# Fitting a Minibinder to a Dehydratase Surface

How does a small helical protein grip a surface where greasy side chains sit among charges and exposed backbone? Covering hydrocarbon is generally favorable, but every polar group buried along with it gives up water and needs a new partner. That is the problem posed by our target, the ADP-dependent (S)-NAD(P)H-hydrate dehydratase from Betaproteobacteria. All the structures and binding effects here are computed, and none is measured.

Here is the target: MPYHEQVELLTEAQCRSYSLKRQHDSHKGSYGDVLIVGGSPGIQGAALLAARAALFSGAGRVHIGFMSDFAGCDLHHPELMCRLAQQSDFHNACVVIGPGLGRDDSARHFVHLALSQSSKLVLDADALNLMAQDSASQAACRNRSLQGWQTIITPHPLEAARLLACSTEEIQDNRVQAARALASKLHTVALLKGAGSIIATPELTCLINSSGNAGLATAGTGDVLAGLCGALLAQRTAIQAASLACYLHGAAADDLVAHGVGPIGISASEFIPAIRTRLNALNSLAH

And here is our starting minibinder, of 93 residues: SLYEELKRAMQVLAQWFKAKQFKKELLEFVKKNKGLTVDEFMKELEKLAEAKGGEDASKFDVVFLILNQLKKDGMTGSEGIHMLLEIVEEVLQ

Folding the sequences together gives this model.
Amino acid sequence: MPYHEQVELLTEAQCRSYSLKRQHDSHKGSYGDVLIVGGSPGIQGAALLAARAALFSGAGRVHIGFMSDFAGCDLHHPELMCRLAQQSDFHNACVVIGPGLGRDDSARHFVHLALSQSSKLVLDADALNLMAQDSASQAACRNRSLQGWQTIITPHPLEAARLLACSTEEIQDNRVQAARALASKLHTVALLKGAGSIIATPELTCLINSSGNAGLATAGTGDVLAGLCGALLAQRTAIQAASLACYLHGAAADDLVAHGVGPIGISASEFIPAIRTRLNALNSLAH
Amino acid sequence: SLYEELKRAMQVLAQWFKAKQFKKELLEFVKKNKGLTVDEFMKELEKLAEAKGGEDASKFDVVFLILNQLKKDGMTGSEGIHMLLEIVEEVLQ
């Protein structure tokens, strides 16, 4: 089939089908653990934004593995379990690596650890930049598909350009081709960010999201999206998680603007309760 | 509704249509072919996209995306093309 025939709109109805019913006899283990790895000195807030997004998006337990010493806990959200990344369990959680990660040797080590140990993995931000410069990590990422492991990458255009060794202009001039190339090269679900975010798979599925507005250009919204992806991936396939995350992230921005919040002046943390609201609205319609 | 969802999609993705010339060309093409079924229209659109430079004609991806959704919702006859025309006229002008 021509590749144009496989380009599809990501619809609300499709996203509604990925909603999971909460049972009142459920326990915290029913919804999965999420581990956020990142938060270097000066940018620990990125890891906190991702963790709070995961917490508010249905994760059973949320852990943060900080890259260095941290203040102990989040006083507004003490349920977040904070420790150092070297003390964290990569094997038994859905791992989100990248928010505030940095690019030093320790960061490179944890990217390789995440790739080799976590069966459900989201790579964002500096995790992608490190992978772009490291053929061994790219090979490890591809190998995950042979094990049936679920992987999402969430590049913005510059990160995509680094991964594909081309210019950002080349990415933006043919975004569908770029997203498909990312998914094919790394054998992963690729969420290419921007107006009309694209979810592509190695099997040539290509979904285009139309939710969202200029408010998403605010710092930290990518960290929120990464954490949201992690929470959803803990209970879903990579394509279901990336699709639902992408839709909710944009729909939350639209809901905020509709209520007079933004698009100017929306903080990244304001998206988190809006995502929760939209997720529950979808769940109510589905059940 | 399907119409509102597709209109929203065109509104957001029209940012990929930087040249006004493409907008005019697309409108003329839709008007010329509004009697076709969706499948027939997609074949003609594919010929136009190939004539404009093959695989780099990504601006057609938005139109194919709308057509694919029309097919999935059972609007496979010329009524689907009429809906596309309404969306293009409303959003791109």

We compare each mutant with the working design, meaning the best one so far.

## Helix 1 and the loop beyond it

Following E5F, predicted binding to the target is enhanced. The glutamate, in the binder's helix 1, rests against target T11; phenylalanine keeps that contact and also reaches target L9. Plausibly, an aromatic ring makes a better neighbor for leucine than a carboxylate does.

Other contacts shift too: binder D61 gains a hydrogen bond to target Y3, and binder E46 escapes the like charge of target E5, while binder R8 and N68 lose some bonding to target backbone. We carry E5F forward.

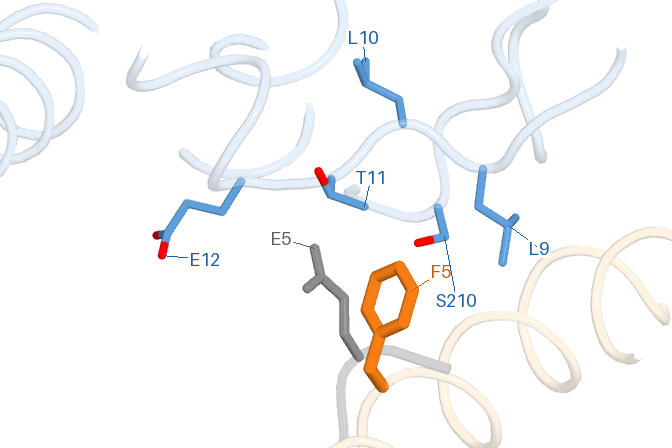
E5F beside target L9, T11 and S210, with the old side chain gray, the new one orange and target residues blue. Only one of the repeated predictions is pictured each time, with dashes for its possible hydrogen bonds; the text goes by what most predictions agree on, which may be fewer bonds.

Under L13M, further along helix 1, modelled binding is essentially unaffected. Leucine touches target I208, and methionine spans both I208 and L9. But binder S58 and D61 lose hydrogen bonds to the target, so gains and losses may cancel. We keep leucine.

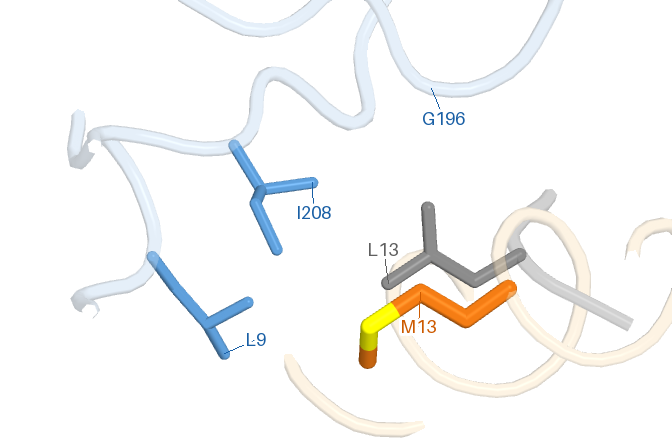
L13M with target L9, G196 and I208.

For W16H, predicted binding is far lower. From the loop after helix 1, tryptophan lies against target R175, V176, G196, I198 and I208, and hydrogen-bonds to the backbone of A195. Histidine holds on to R175 alone, though it adds a hydrogen bond there. The smaller, more polar ring apparently cannot fill this largely hydrophobic patch, and tryptophan stays.

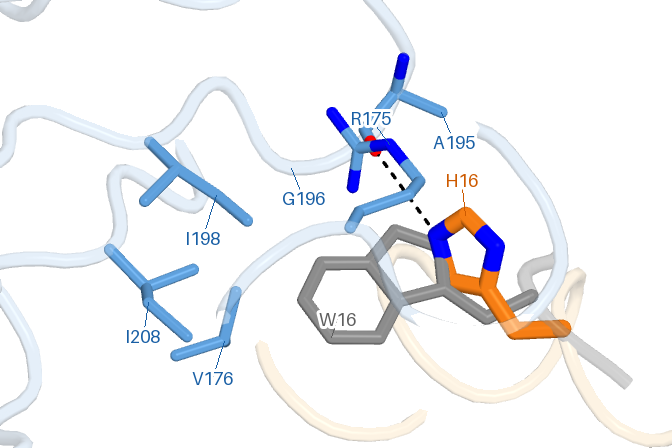
W16H among target R175, V176, A195, G196, I198 and I208.

## Helix 4 along the target's strand

Following L65A, binding is predicted to be enhanced. Leucine, in the binder's helix 4, meets the target strand at V7, E8 and L9, and also touches I208. Alanine gives up I208 but keeps the strand, and binder N68 gains a hydrogen bond to the backbone of target V7. One reading is that a smaller side chain lets the helix settle more comfortably against the strand. L65A joins the working design.

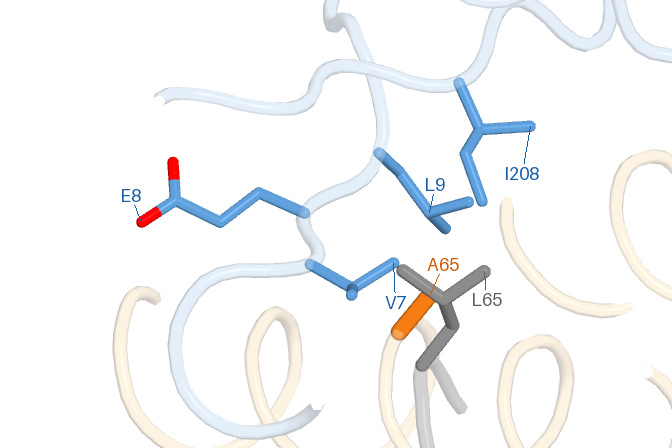
L65A facing target V7, E8, L9 and I208.

Under N68K, one turn along, computed binding is much the same. Asparagine hydrogen-bonds to the backbone of target H4 and V7, and lysine adds that of target E5. Meanwhile, binder L13 loses target I208, and binder E55 comes near the like-charged target D173, which may offset the gain. We stay with asparagine.

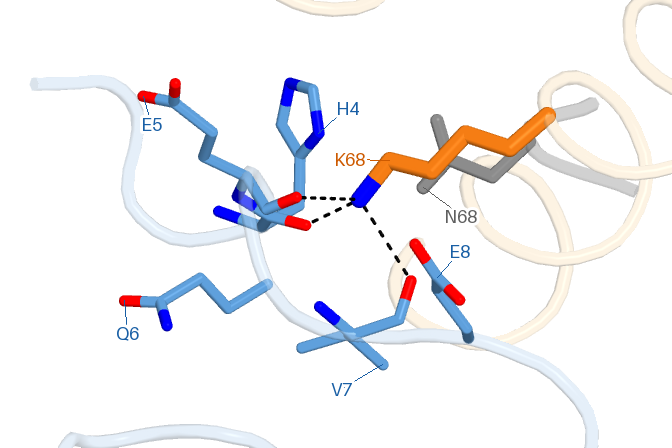
N68K alongside the target segment from H4 to E8.

## Helix 2 and the edges of the interface

For K23M, predicted binding is higher. Yet this position, in the binder's helix 2, makes no lasting contact with the target as either lysine or methionine. The differences appear elsewhere: binder R8 regains its bond to target S210, binder V12 meets target G196, and binder Q15 meets target A195. Binder L13 and W16 lose target I208, and W16 also loses target G196.

Perhaps the change alters how helix 1 is presented, but the contacts do not establish a cause. We carry K23M forward.

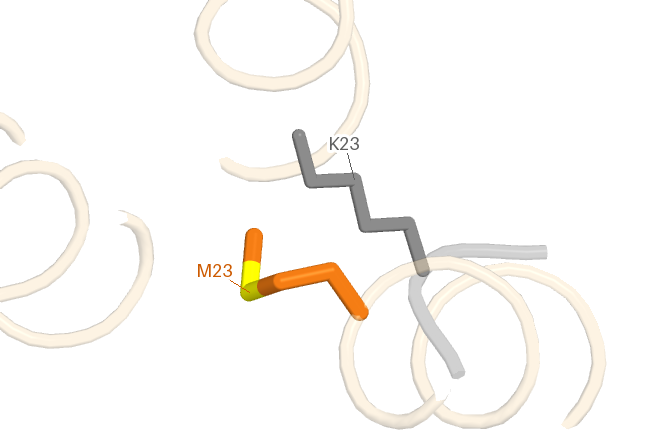
K23M, with no target residue near enough to be drawn.

Following Q69R, in helix 4, modelled binding is practically unaltered. Glutamine only grazes target L9 and T11, and arginine just brushes T11, while binder A65 loses touch with target V7. The new charge finds no partner on the target, and we keep glutamine.

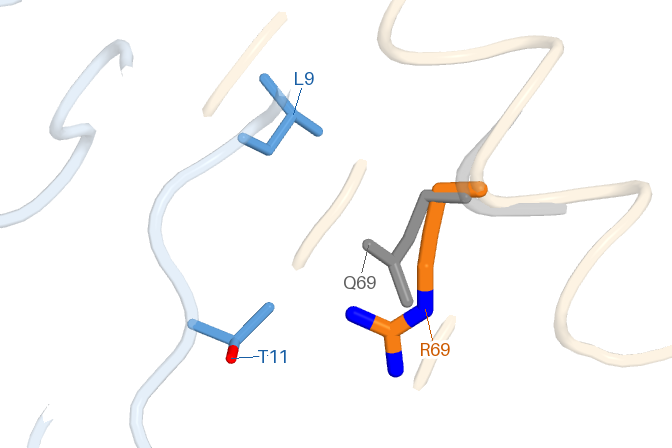
Q69R near target L9 and T11.

Under E46A, binding is expected to be largely unaffected. This glutamate, in the binder's helix 3, leans on target M1 and H4 and hydrogen-bonds to H4; alanine loses all of that. A hydrogen bond near solvent may be worth little, since water can supply a replacement. With no gain, the working design retains E46.

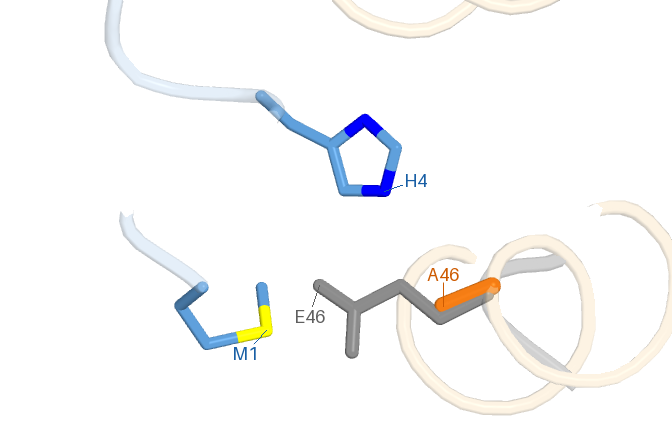
E46A with target M1 and H4.

For A57Y, in helix 4, computed binding holds steady. Alanine scarcely reaches target N174, whereas tyrosine lies against target Y3 and H4. Those residues are near the end of the target chain, where flexibility might limit the value of extra packing. We leave this mutant aside.

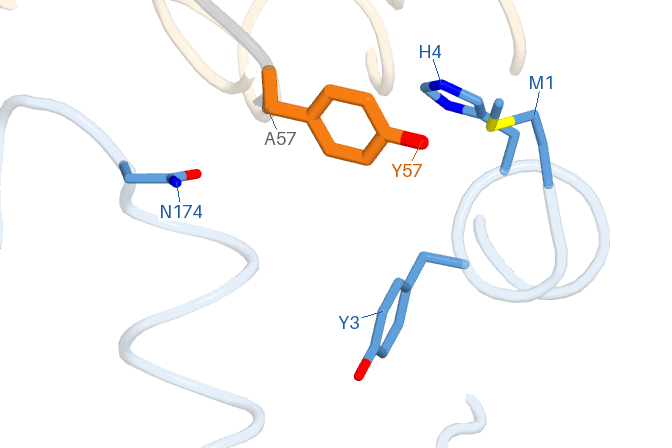
A57Y with target M1, Y3, H4 and N174.

## Helices 1 and 4 against target backbone

Following V12I, predicted binding is about the same. Valine in helix 1 already sits against target G196 and S210, and isoleucine's extra carbon extends to A195. Both are branched and nonpolar, and either seems adequate for these target loops. Valine remains.

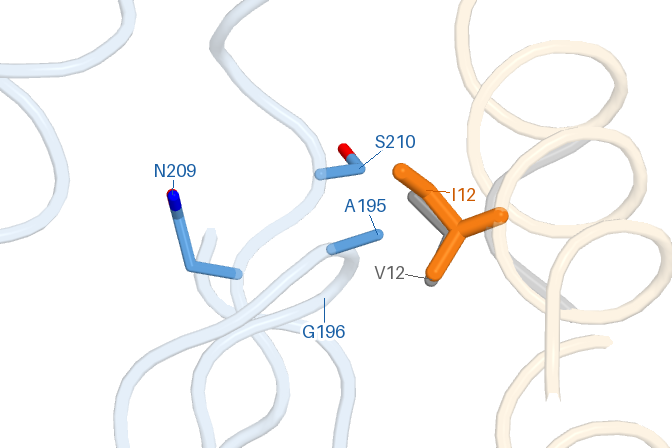
V12I against target A195, G196, N209 and S210.

Under N68K, now in a working design that includes K23M, modelled binding is again little affected. Here asparagine only skims target H4 and E5, while lysine hydrogen-bonds to the backbone of target E5 and V7. Binder A65, however, loses its contact with target V7. Pinning down and partly dehydrating a flexible lysine may cost what the bonds return, so the result is reasonable. Asparagine stays.

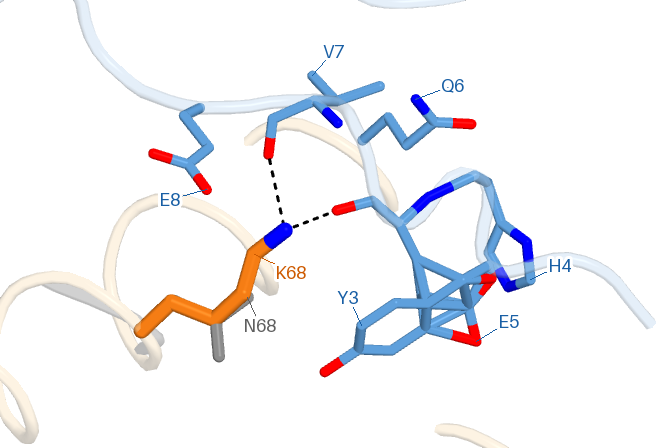
N68K beside the target segment from Y3 to E8.

For R8K, in helix 1, predicted binding is steady. Arginine forms a salt bridge with target D254 and hydrogen-bonds to the backbone of S210 and G212. Lysine does all of this and also rests on S210, which suggests that a long, positively charged hydrogen-bond donor is what fits here. We keep arginine.

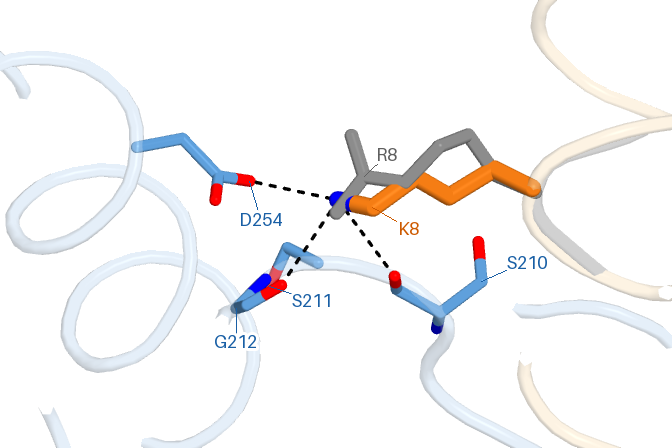
R8K with target S210, S211, G212 and D254.

## Helix 3 and the target's amino terminus

Following A49I, computed binding is essentially unaltered. Alanine, in the binder's helix 3, has no persistent target contact, and isoleucine makes only a glancing one with target Y3. That is probably too little to matter, and the change is dropped.

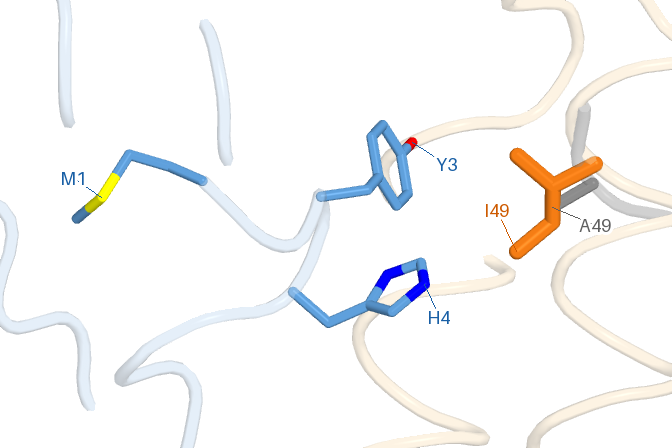
A49I near target M1, Y3 and H4.

Under A49W, predicted binding is likewise about the same. Tryptophan does bridge the gap that alanine leaves, coming to rest on target H4. As with A57Y, covering more of this end of the target seems to earn little. Alanine stays.

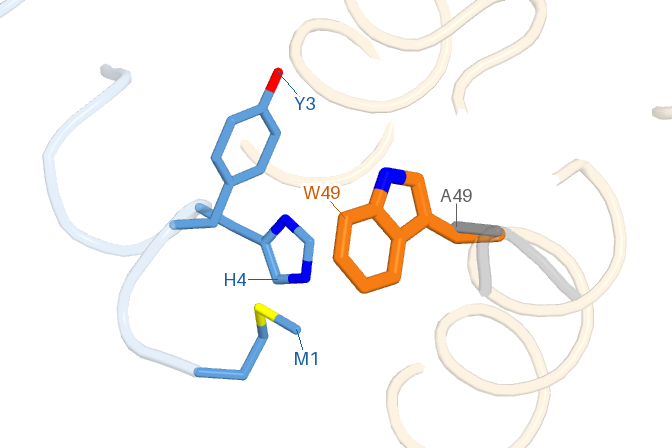
A49W near target M1, Y3 and H4.

## The loop and the face of helix 4

For F17P, modelled binding stays level. Phenylalanine, next to W16 in the binder's loop, touches target Q172 and D173. Proline keeps only Q172, but binder K18 now forms a salt bridge with D173, possibly making up for the lost packing. The working design keeps phenylalanine.

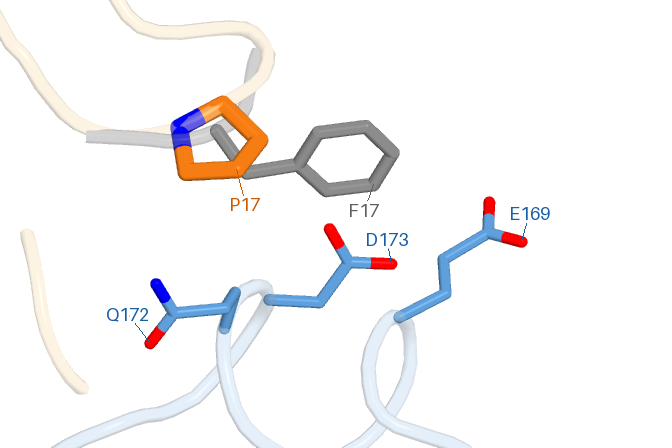
F17P beside target E169, Q172 and D173.

Following D61S, in helix 4, binding is predicted to be practically unaltered. Aspartate contacts target V7 and V176; serine retains V7, and binder A57 picks up target Y3. The negative charge appears dispensable, but removing it brings no advantage, so aspartate remains.

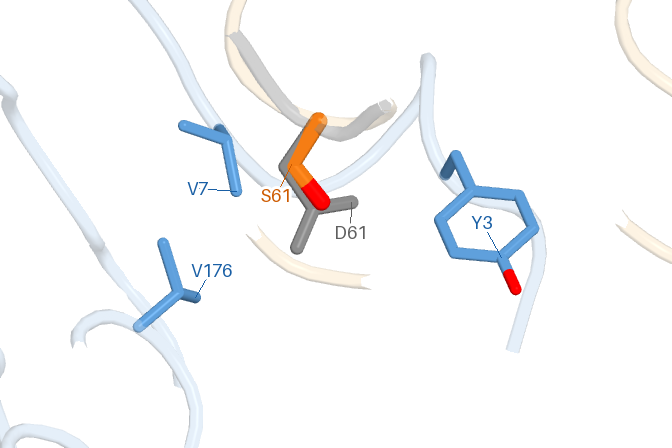
D61S with target Y3, V7 and V176.

Under A65L, which restores the starting leucine, predicted binding is far worse. Both side chains touch target V7, E8 and L9, so the added bulk finds no new partner. Meanwhile, binder D61 loses target V176, and binder K72 loses its salt bridge with target E8. Together with L65A, this suggests that leucine props helix 4 away from its preferred seat. We keep alanine.

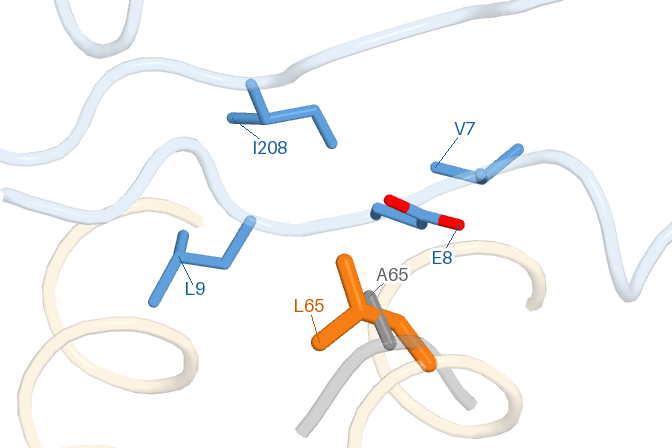
A65L facing target V7, E8, L9 and I208.

## The interface as a whole

The best design combines E5F, K23M and L65A. It is predicted to bind far better than the start, and its interface is modelled with confidence.

Here is its sequence: SLYEFLKRAMQVLAQWFKAKQFMKELLEFVKKNKGLTVDEFMKELEKLAEAKGGEDASKFDVVFAILNQLKKDGMTGSEGIHMLLEIVEEVLQ

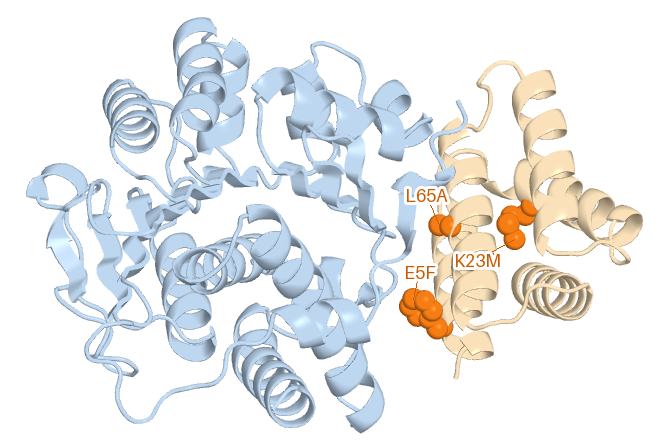
The whole final complex, with the target pale blue, the binder pale orange and the side chains that differ from the start as orange spheres.

So what does this target want? The predictions favor large hydrophobic rings in particular places: tryptophan at binder position 16, against target R175 and I198 and bonded to the backbone of A195, and phenylalanine at position 5, over target L9 and T11. At binder position 65 they favor a small side chain against the target strand, with binder K72 nearby to pair with target E8. They also prefer methionine to lysine at position 23, apparently for indirect reasons.

Binder position 8 can meet target D254 with either arginine or lysine, and position 12 accepts valine or isoleucine. Extra bulk near the target's amino terminus, or extra hydrogen bonds from position 68, brings no clear predicted benefit. Above all, the predictions warn against shrinking the ring at 16 to histidine and against crowding the strand with leucine at 65.